# Tuning a minibinder against a flavin reductase like protein

The target is a flavin reductase like domain-containing protein from Pseudomonadota.

Target sequence: MSPEAAQAVAADPREFRRALGLYATGVAVVTTMAPGGERVGLTINSFASVSLDPPLILWSLAKTSPRLGLFSAASHFAVNILSRDQEALCLRFSRPGEDRFAGLDTEAGAGGVPLVPGSLAQMECAREQVVDGGDHLILIGRVLRHRRTEGAEALVFCNGAFTGVPTRRN

Starting binder sequence: VFFFFYDQDQLEELANELYDLIESGKFSPDYLTDEEVEFYAQVLEEFMDRNGLDSVEEVLDYLAEKRRR

Structure prediction before any mutation:
Amino acid sequence: MSPEAAQAVAADPREFRRALGLYATGVAVVTTMAPGGERVGLTINSFASVSLDPPLILWSLAKTSPRLGLFSAASHFAVNILSRDQEALCLRFSRPGEDRFAGLDTEAGAGGVPLVPGSLAQMECAREQVVDGGDHLILIGRVLRHRRTEGAEALVFCNGAFTGVPTRRN
Amino acid sequence: VFFFFYDQDQLEELANELYDLIESGKFSPDYLTDEEVEFYAQVLEEFMDRNGLDSVEEVLDYLAEKRRR
């Protein structure tokens, strides 16, 4: 199979987006608490590690998001990395709903932010920096605490589809 | 979010939700929150992308054809 010829992004913006989708990622729900006490969360796959010392991570949020102001001003947020069996939760936090936390018994993390039960890992962050990234903001967090779940497998997203991580032999 | 997490069947279901909202006259700020309007705008763009369609009218025609009895 021959590779397609290289092209400029402007020639076919849809193809650029498809090319970006070939990069396999985990999936996370980023959570915070609104000033009025409402739990807020949204699904992302833009999580990336940044630094071990200081312990930094990033994620990005579209400037068109109705939650942009909330997350960019929030002092704390949590990154709840999803496990393979949480595909339904990924979809639930990818669309609007009156109470996306219904039936979820969240714990309060640093800054009072909700921690999603059953997560593969949780990273409780203080906002470190907000950076302009074109049509997105880049949110850098300083990891204050973290936790992981033994034996859970990651939810993976690649090429428009969910998959899991290959099982290692015992 | 760079990517839409719904598969093709789920995306079609969402596109049909948008179709019903448009046909009933309820795809407007009078009936939908800003988050809902933004979400269905994303559904529309994703549906157009995956199906090679270039306008709302093409999406409505496409869905109307698939919905015939």
């Amino acid at each position: 199979m021959s590779p397609e010829a290289a092209q400029a992004v402007a020639a076919d913006p849809r193809e650029f987006r498809r090319a970006l989708g070939l990069y396999a990622t985990g999936v996370a729900v980023v959570t915070t608490m609104a000033p009025g006490g409402e739990r807020v969360g949204l699904t992302i796959n833009s999580f990336a590690s940044v630094s071990l010392d200081p312990p930094l991570i990033l994620w990005s949020l579209a400037k068109t998001s109705p939650r942009l102001g909330l997350f960019s001003a929030a002092s704390h947020f949590a990154v709840n990395i999803l496990s393979r069996d949480q595909e339904a939760l990924c979809l639930r936090f990818s669309r609007p709903g009156e109470d996306r936390f219904a039936g979820l018994d969240t714990e309060a993390g640093a800054g009072g932010v909700p921690l999603v039960p059953g997560s593969l890992a949780q990273m409780e962050c203080a906002r470190e920096q907000v950076v302009d990234g074109g049509d997105h903001l880049i949110l850098i967090g300083r990891v204050l605490r973290h936790r992981r779940t033994e034996g859970a497998e990651a939810l993976v997203f690649c090429n428009g589809a969910f998959t899991g991580v290959p099982t290692r032999r015992n | 979010v760079f990517f839409f997490f719904y598969d093709q069947d789920q995306l079609e279901e969402l596109a049909n939700e948008l179709y019903d909202l448009i046909e009933s006259g309820k795809f407007s700020p009078d009936y939908l929150t800003d988050e809902e309007v933004e979400f269905y705008a994303q559904v529309l763009e994703e549906f157009m992308d995956r199906n090679g369609l270039d306008s709302v009218e093409e999406v409505l025609d496409y869905l109307a054809e698939k919905r015939r009895r």

All structures and binding outcomes here are computed predictions, not laboratory measurements.

## Trial 1: Phe2 to His, Phe5 to Leu, Glu38 to Tyr, Gly52 to Asp

Under these four mutations, predicted binding to the target is better, and the variant becomes the current lead.

Binder Gly52, in a loop, only grazes target Arg14, whereas Asp52 offers a carboxylate that forms salt bridges with target Arg14 and Arg18. On the binder's second helix, Tyr38 gives up the glutamate's hydrogen bond to target Thr64 and lies against Thr64, Ser65 and Pro66.

In the binder's N-terminal loop, Leu5 covers less of the target than Phe5, resting on Ile44, Asn45 and Phe157. Position 2 exchanges packing on target His136 and a backbone hydrogen bond to target Arg17 for a backbone hydrogen bond to His136. The added charge pairing and broader ring contact plausibly help, but no mutation is tested alone.

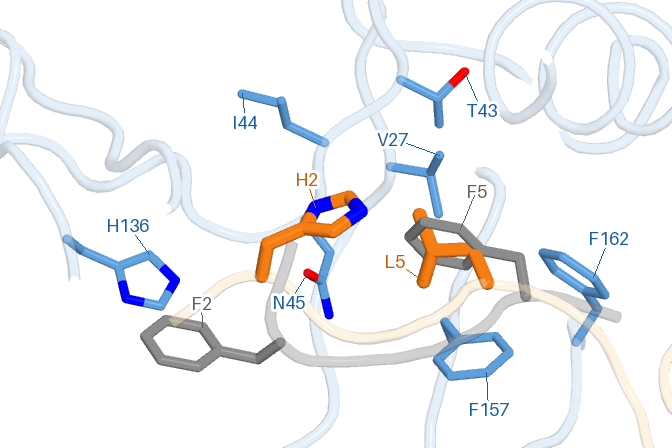
Phe5 to Leu and Phe2 to His, with old side chains gray, new ones orange, and target residues including Ile44, Asn45, His136 and Phe157 blue. Dashes in these pictures mark polar contacts in a single prediction; the text goes by what most predictions agree on, which may be fewer bonds.

## Trial 2: Leu14 to Pro, Glu46 to Asp

With Leu14 to Pro and Glu46 to Asp in place, binding is expected to increase relative to the current lead. Both are carried forward.

Neither Pro14, in the binder's first helix, nor Asp46, in its second, touches the target steadily, and their predecessors contribute little direct contact. Elsewhere, binder Leu5, Gln10 and Phe39 gain packing on target Cys90, Phe162 and Ser94 respectively, while binder Tyr6 and Tyr40 lose hydrogen bonds. Proline tends to bend helices and may reposition its neighbors, but the contacts do not clearly explain the gain.

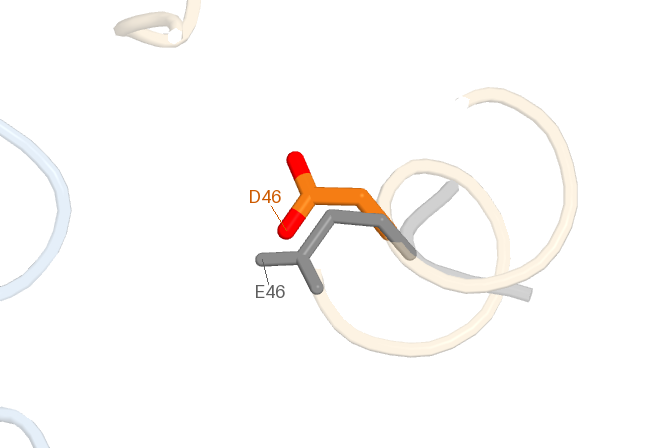
Glu46 to Asp, with no target residue near enough to be drawn.

## Trial 3: Phe3 to Ala, Phe4 to Asn, Asp49 to Leu, Leu53 to Ala

Within the binder, these changes greatly decrease predicted affinity for the target.

Binder Phe3 nestles against target Arg17, Leu20 and Gly21, a patch alanine seems too short to reach. Leu49 still touches target Arg14 but cannot replace the aspartate's salt bridge. Asn4 gains a hydrogen bond to target Arg17, and Ala53 keeps the backbone bond to target Arg14. The lost ring and lost charge are the likeliest costs.

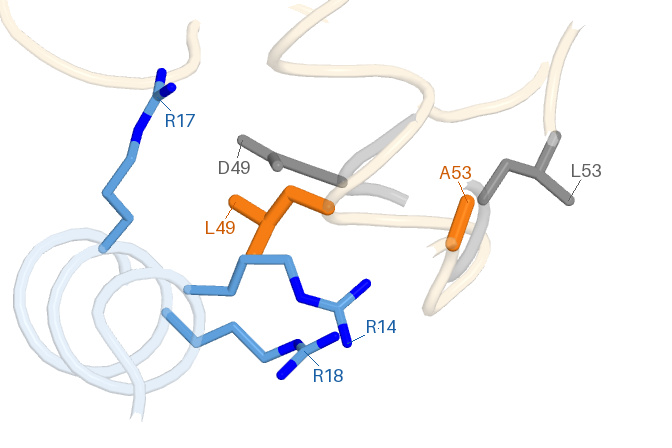
Asp49 to Leu and Leu53 to Ala beside target Arg14, Arg17 and Arg18.

## Trial 4: Val1 to Met, Glu35 to Asp, Ala41 to Asp

Here's the takeaway for Val1 to Met, Glu35 to Asp and Ala41 to Asp: predicted binding holds about steady, and the current lead stays.

Met1 reproduces valine's contacts with target Ser60 and His136. The shorter Asp35, on the binder's second helix, keeps a salt bridge to target Arg67 but loses target Arg100 and Pro66. Binder position 41 makes no lasting contact either way. Keeping an acid at position 35 may be enough here.

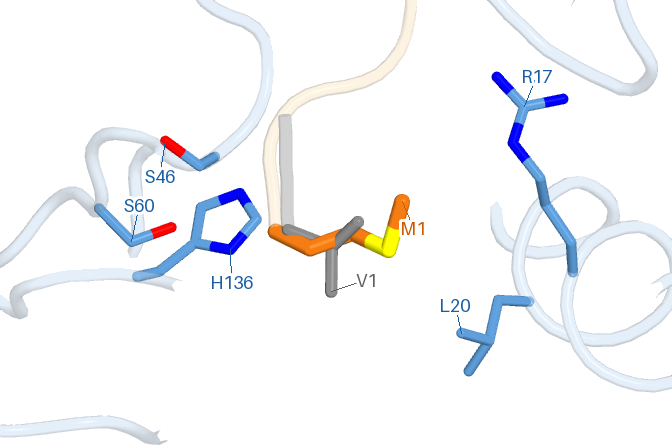
Val1 to Met near target Arg17, Leu20, Ser60 and His136.

## Trial 5: Phe3 to Leu, Glu17 to Lys

Under Phe3 to Leu and Glu17 to Lys, modelled binding is worse.

Leu3 makes a backbone hydrogen bond to target Asn45 but leaves the patch the ring covers, suggesting that hydrophobicity alone is insufficient. On the binder's first helix, Lys17 loses the glutamate's salt bridge to target Arg95, although binder Glu13 takes up that pairing. Either mutation could be responsible.

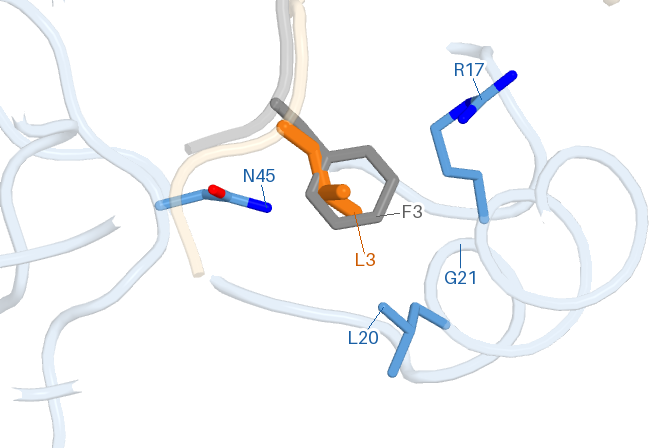
Phe3 to Leu with target Arg17, Leu20, Gly21 and Asn45.

## Trial 6: Phe4 to Ile, Val56 to Ile

Once Phe4 to Ile and Val56 to Ile are introduced, binding is expected to fall far below that of the current lead.

Binder Phe4 only brushes the target, and neither new isoleucine holds a steady contact, so direct interactions explain little. The neighboring binder residues His2, Phe3 and Leu5 lose contacts with target His136, Arg17 and Thr43 respectively. The effect may be indirect, through the loop or through the binder's third helix, where position 56 sits.

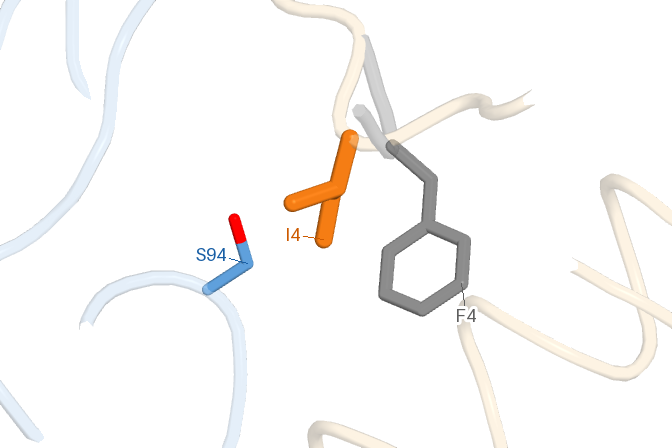
Phe4 to Ile near target Ser94.

## Trial 7: Phe3 to Arg, Tyr6 to Ala, Glu35 to Phe, Met48 to Leu

These four changes sharply decrease the binder's predicted affinity.

The variant cannot be placed reliably on the target, so only the old contacts offer clues. Arg3 would bring positive charge toward target Arg17, Ala6 removes a ring from target Leu91, and Phe35 cannot form salt bridges with target Arg67 and Arg100. Binder Met48 has little contact to lose.

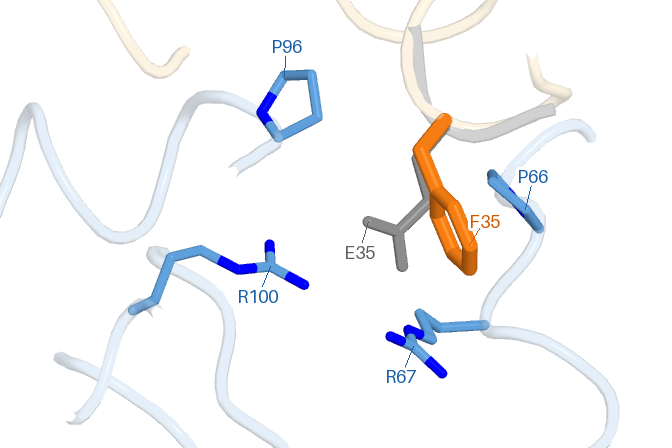
Glu35 to Phe, laid onto the earlier design's pose, near target Pro66, Arg67, Pro96 and Arg100.

## Trial 8: Val1 to Met, Glu17 to Asp, Leu53 to Ala, Asp54 to Met

The takeaway for this set is that predicted binding deteriorates severely.

No dependable binding arrangement emerges. Met54 removes the loop carboxylate that pairs with target Arg14, and Asp17 shortens the side chain reaching for target Arg95. These seem likelier causes than Met1 or Ala53, which preserve their positions' contacts in earlier trials.

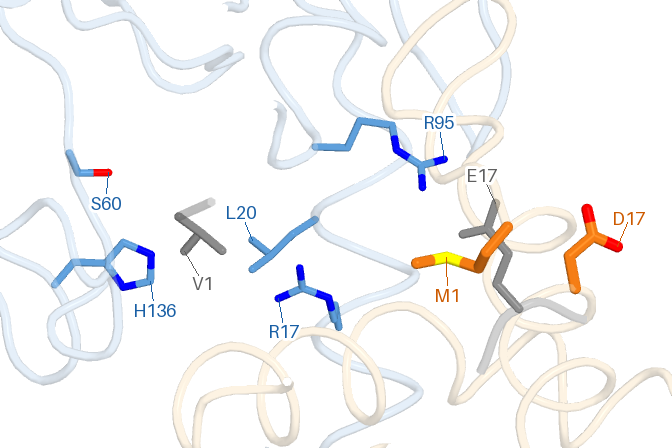
Val1 to Met and Glu17 to Asp, overlaid on the earlier pose, with target Ser60, Arg95 and His136.

## Trial 9: Asp7 to Lys, Glu35 to Trp, Asp52 to Glu

Under Asp7 to Lys, Glu35 to Trp and Asp52 to Glu, computed binding is far worse.

Lys7 might relieve the repulsion between binder Asp7 and target Glu87, but the complex is too uncertain to show it. Trp35 puts a bulky neutral ring where an acid pairs with two target arginines, and Glu52 keeps its charge but changes its reach. Losing the acid at position 35 is a reasonable suspect.

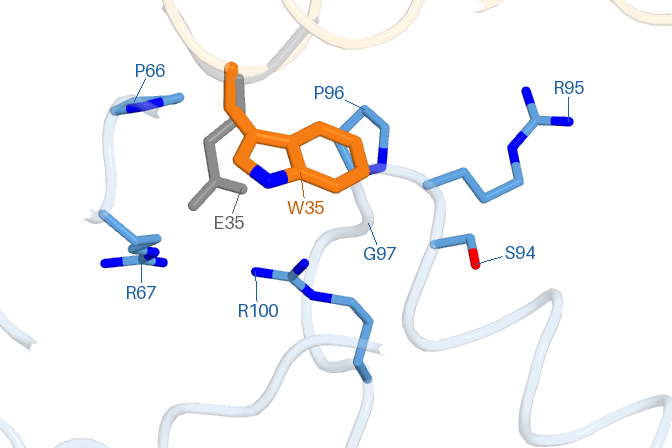
Glu35 to Trp, superimposed on the earlier pose, near target Pro66, Arg67, Pro96 and Arg100.

## Trial 10: Tyr6 to Met, Gln8 to Tyr, Leu53 to Gln

With Tyr6 to Met, Gln8 to Tyr and Leu53 to Gln, binding is expected to decrease steeply relative to the current lead.

Met6 only skims target Leu91, where the tyrosine packs. Tyr8 finds no steady partner, and Gln53 retains the backbone bond to target Arg14. The binder's first three residues also lose contacts, so the N-terminal loop may be less well anchored.

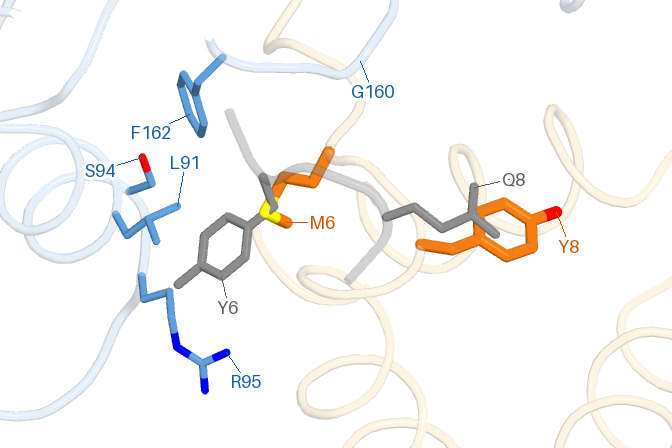
Tyr6 to Met and Gln8 to Tyr with target Leu91, Ser94, Gly160 and Phe162.

## Trial 11: Phe3 to Asp, Gln10 to Phe, Glu35 to Arg, Met48 to Asp

Within the binder, this combination greatly lowers modelled affinity.

The variant's placement is unreliable. Judging from the current lead, Asp3 sacrifices aromatic packing, Phe10 cannot make glutamine's hydrogen bond to target Glu87, and Arg35 would face like charges on target Arg67 and Arg100. Asp48 might also destabilize the binder's second helix.

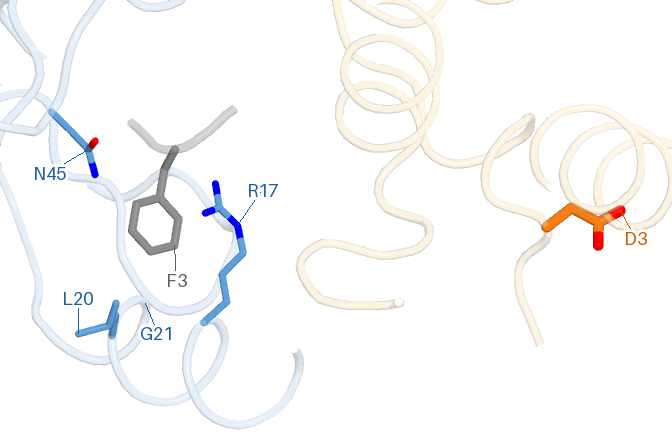
Phe3 to Asp, laid onto the earlier pose, with target Arg17, Leu20, Gly21 and Asn45.

## Trial 12: Val1 to Met, Asp7 to Asn, Leu44 to Gly

Here's the takeaway for Val1 to Met, Asp7 to Asn and Leu44 to Gly: predicted binding deteriorates sharply.

Again there is no trustworthy pose. Met1 appears tolerated in trial 4, and Asn7 removes a negative charge near target Glu87. Binder Leu44 has no steady target contact, but glycine favors helices poorly and offers no side chain for packing, so damage to the binder's own fold is plausible.

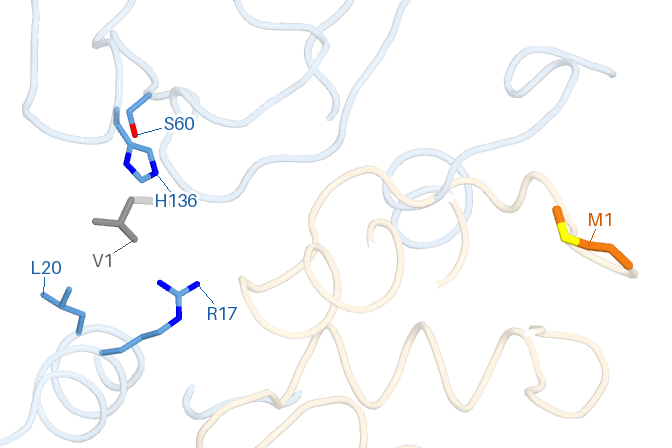
Val1 to Met, overlaid on the earlier pose, near target Arg17, Leu20, Ser60 and His136.

## Trial 13: Phe4 to Ile, Asp7 to Thr, Phe27 to Tyr

Under Phe4 to Ile, Asp7 to Thr and Phe27 to Tyr, predicted binding is better. All three enter the current lead.

Thr7 removes the like charge near target Glu87 and rests against target Phe162. Next to it, binder Tyr6 regains its hydrogen bond to the backbone of target Leu91 and its packing on Ser94. Ile4 only brushes target Phe157, and Tyr27 makes no steady contact.

Position 7 offers the simplest explanation, though it is not isolated. Ile4 also appears in trial 6, with the opposite outcome, which shows how risky it is to judge one mutation by its group.

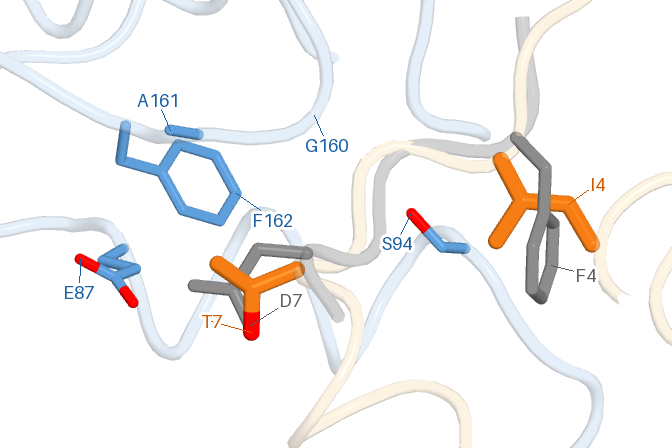
Asp7 to Thr and Phe4 to Ile with target Glu87, Ser94, Gly160 and Phe162.

## Trial 14: Thr7 to Arg, Pro14 to Asp

Once Thr7 to Arg and Pro14 to Asp are made, binding is expected to drop far below that of the current lead.

Both form salt bridges, Arg7 with target Glu87 and Asp14 with target Arg95. However, those target residues lose their existing partners, binder Gln10 and Glu17, and binder Tyr6 loses its hydrogen bond. The new bridges appear to displace interactions rather than add to them, and removing the proline may also reshape the helix.

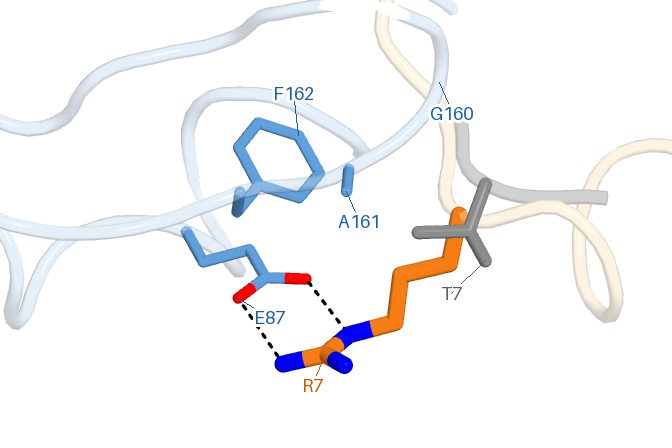
Thr7 to Arg beside target Glu87, Gly160, Ala161 and Phe162.

## Trial 15: His2 to Leu, Leu5 to Phe, Thr7 to Ser, Tyr38 to Glu

Together, these changes decrease the binder's predicted affinity.

Leu2 packs against target His136 in place of a backbone hydrogen bond. Phe5 picks up target Ile44 but loses Val27 and Cys90. Ser7, lacking threonine's methyl group, scarcely reaches target Phe162, and Glu38 gains a hydrogen bond to target Thr64 but loses Ser65. Binder Tyr6 also loses its hydrogen bond, consistent with a less snug loop.

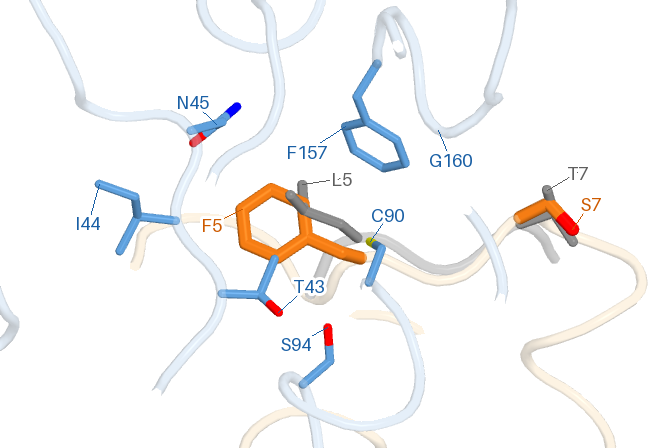
Leu5 to Phe and Thr7 to Ser with target Thr43, Ile44, Cys90 and Phe157.

## Trial 16: Tyr6 to Phe, Phe39 to Ile

The takeaway for Tyr6 to Phe and Phe39 to Ile is that modelled binding deteriorates.

Phe6 still lies against target Leu91 and Ser94 but lacks the hydroxyl to bond with the Leu91 backbone. On the binder's second helix, Ile39 keeps target Arg95 and Pro96 but no longer reaches Ser94. Either loss could matter.

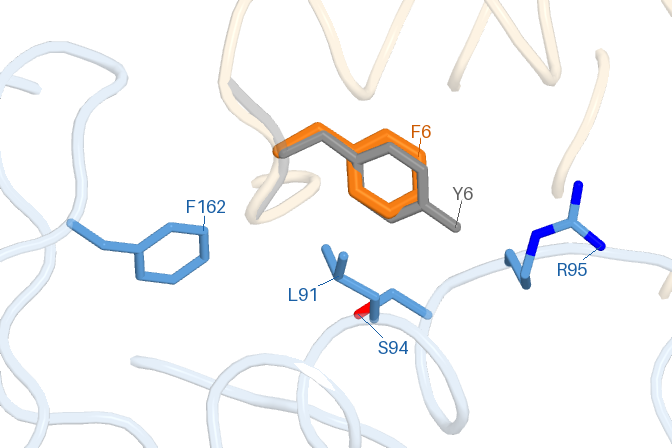
Tyr6 to Phe near target Leu91, Ser94, Arg95 and Phe162.

## Trial 17: Phe3 to Met, Tyr6 to Phe, Thr7 to Val, Asp52 to Tyr

Under these four mutations, predicted binding is far worse.

The binder shifts on the target. Met3 retains only target Leu20, Phe6 leaves target Leu91 and Ser94, and Tyr52 trades its salt bridges for packing on target Arg18. Val7 contacts target Phe157 and Phe162, apparently too little to offset several weakened anchors.

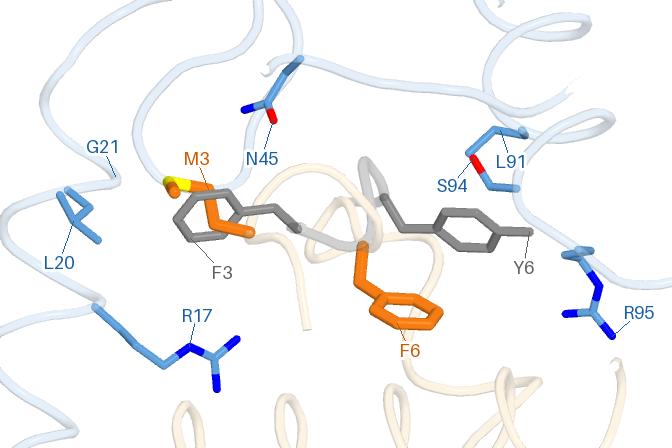
Tyr6 to Phe and Phe3 to Met with target Arg17, Leu20, Leu91 and Ser94.

## Trial 18: Leu5 to Phe, Thr7 to Ser, Tyr38 to Glu

With Leu5 to Phe, Thr7 to Ser and Tyr38 to Glu, binding is expected to decrease greatly relative to the current lead.

The three residues make the same contacts as in trial 15. Binder Tyr6 again loses its hydrogen bond, and binder Phe3 now slips off target Arg17. The two variants differ only at position 2, so Leu2 appears to soften the loss in this background, perhaps by packing against target His136.

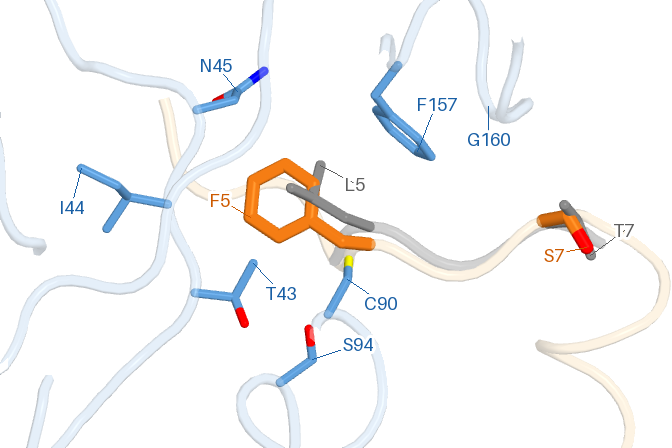
Leu5 to Phe and Thr7 to Ser near target Thr43, Asn45, Phe157 and Gly160.

## Trial 19: Gln10 to Arg, Glu36 to Phe

Within the binder, Gln10 to Arg and Glu36 to Phe strongly decrease computed affinity.

Arg10 stays against target Leu91 but loses the hydrogen bond to target Glu87, forming no salt bridge despite its opposite charge. Phe36 loses the glutamate's contact with target Pro96, and neighboring binder Glu35 lets go of target Pro96 and Arg100. The larger side chains may simply fit these sites less well.

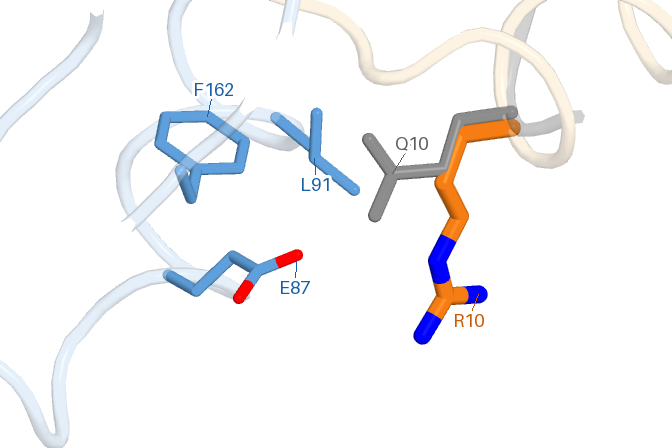
Gln10 to Arg beside target Glu87, Leu91 and Phe162.

## The final design

The best design overall comes from trial 13, and its predicted binding is far better than that of the starting binder. It carries Phe2 to His, Phe4 to Ile, Phe5 to Leu, Asp7 to Thr, Leu14 to Pro, Phe27 to Tyr, Glu38 to Tyr, Glu46 to Asp and Gly52 to Asp, and its interface is modelled with confidence.

Final binder sequence: VHFILYTQDQLEEPANELYDLIESGKYSPDYLTDEEVYFYAQVLEDFMDRNDLDSVEEVLDYLAEKRRR

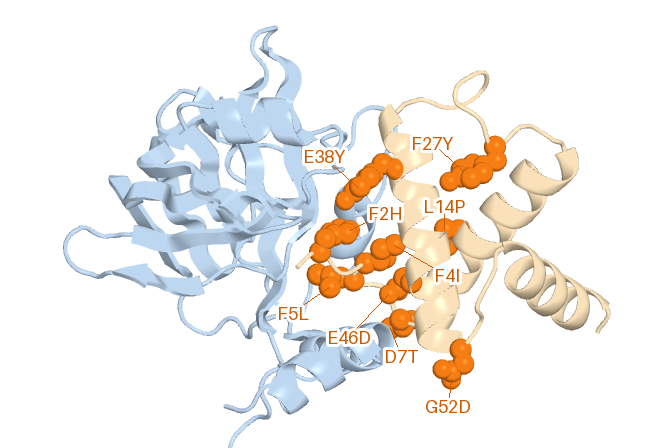
The final complex, with the target pale blue, the binder pale orange, and side chains that differ from the start as orange spheres.

## What this target wants from a binder

Because the mutations come in groups, preferences at single positions are inferences. The predictions favor a closely fitted N-terminal binder loop: Phe3 against target Arg17, Leu20 and Gly21, Leu5 among target Val27, Thr43, Cys90 and Phe157, and Tyr6 with its hydroxyl on the target Leu91 backbone. Near target Glu87 and Phe162, they favor a small neutral threonine at binder position 7 and a hydrogen-bonding glutamine at 10.

They also favor acids facing the target's arginines. Binder Glu17 pairs with target Arg95, binder Glu35 with target Arg67 and Arg100, and binder Asp49, Asp52 and Asp54 with the target's Arg14 and Arg18 patch. Aromatic rings at binder positions 38 and 39 cover the target loops around Pro66 and Pro96.

The predictions disfavor variants that replace Phe3 or Tyr6, neutralize or reverse those acids, put glycine in the second helix, or add charges that compete for target residues already paired.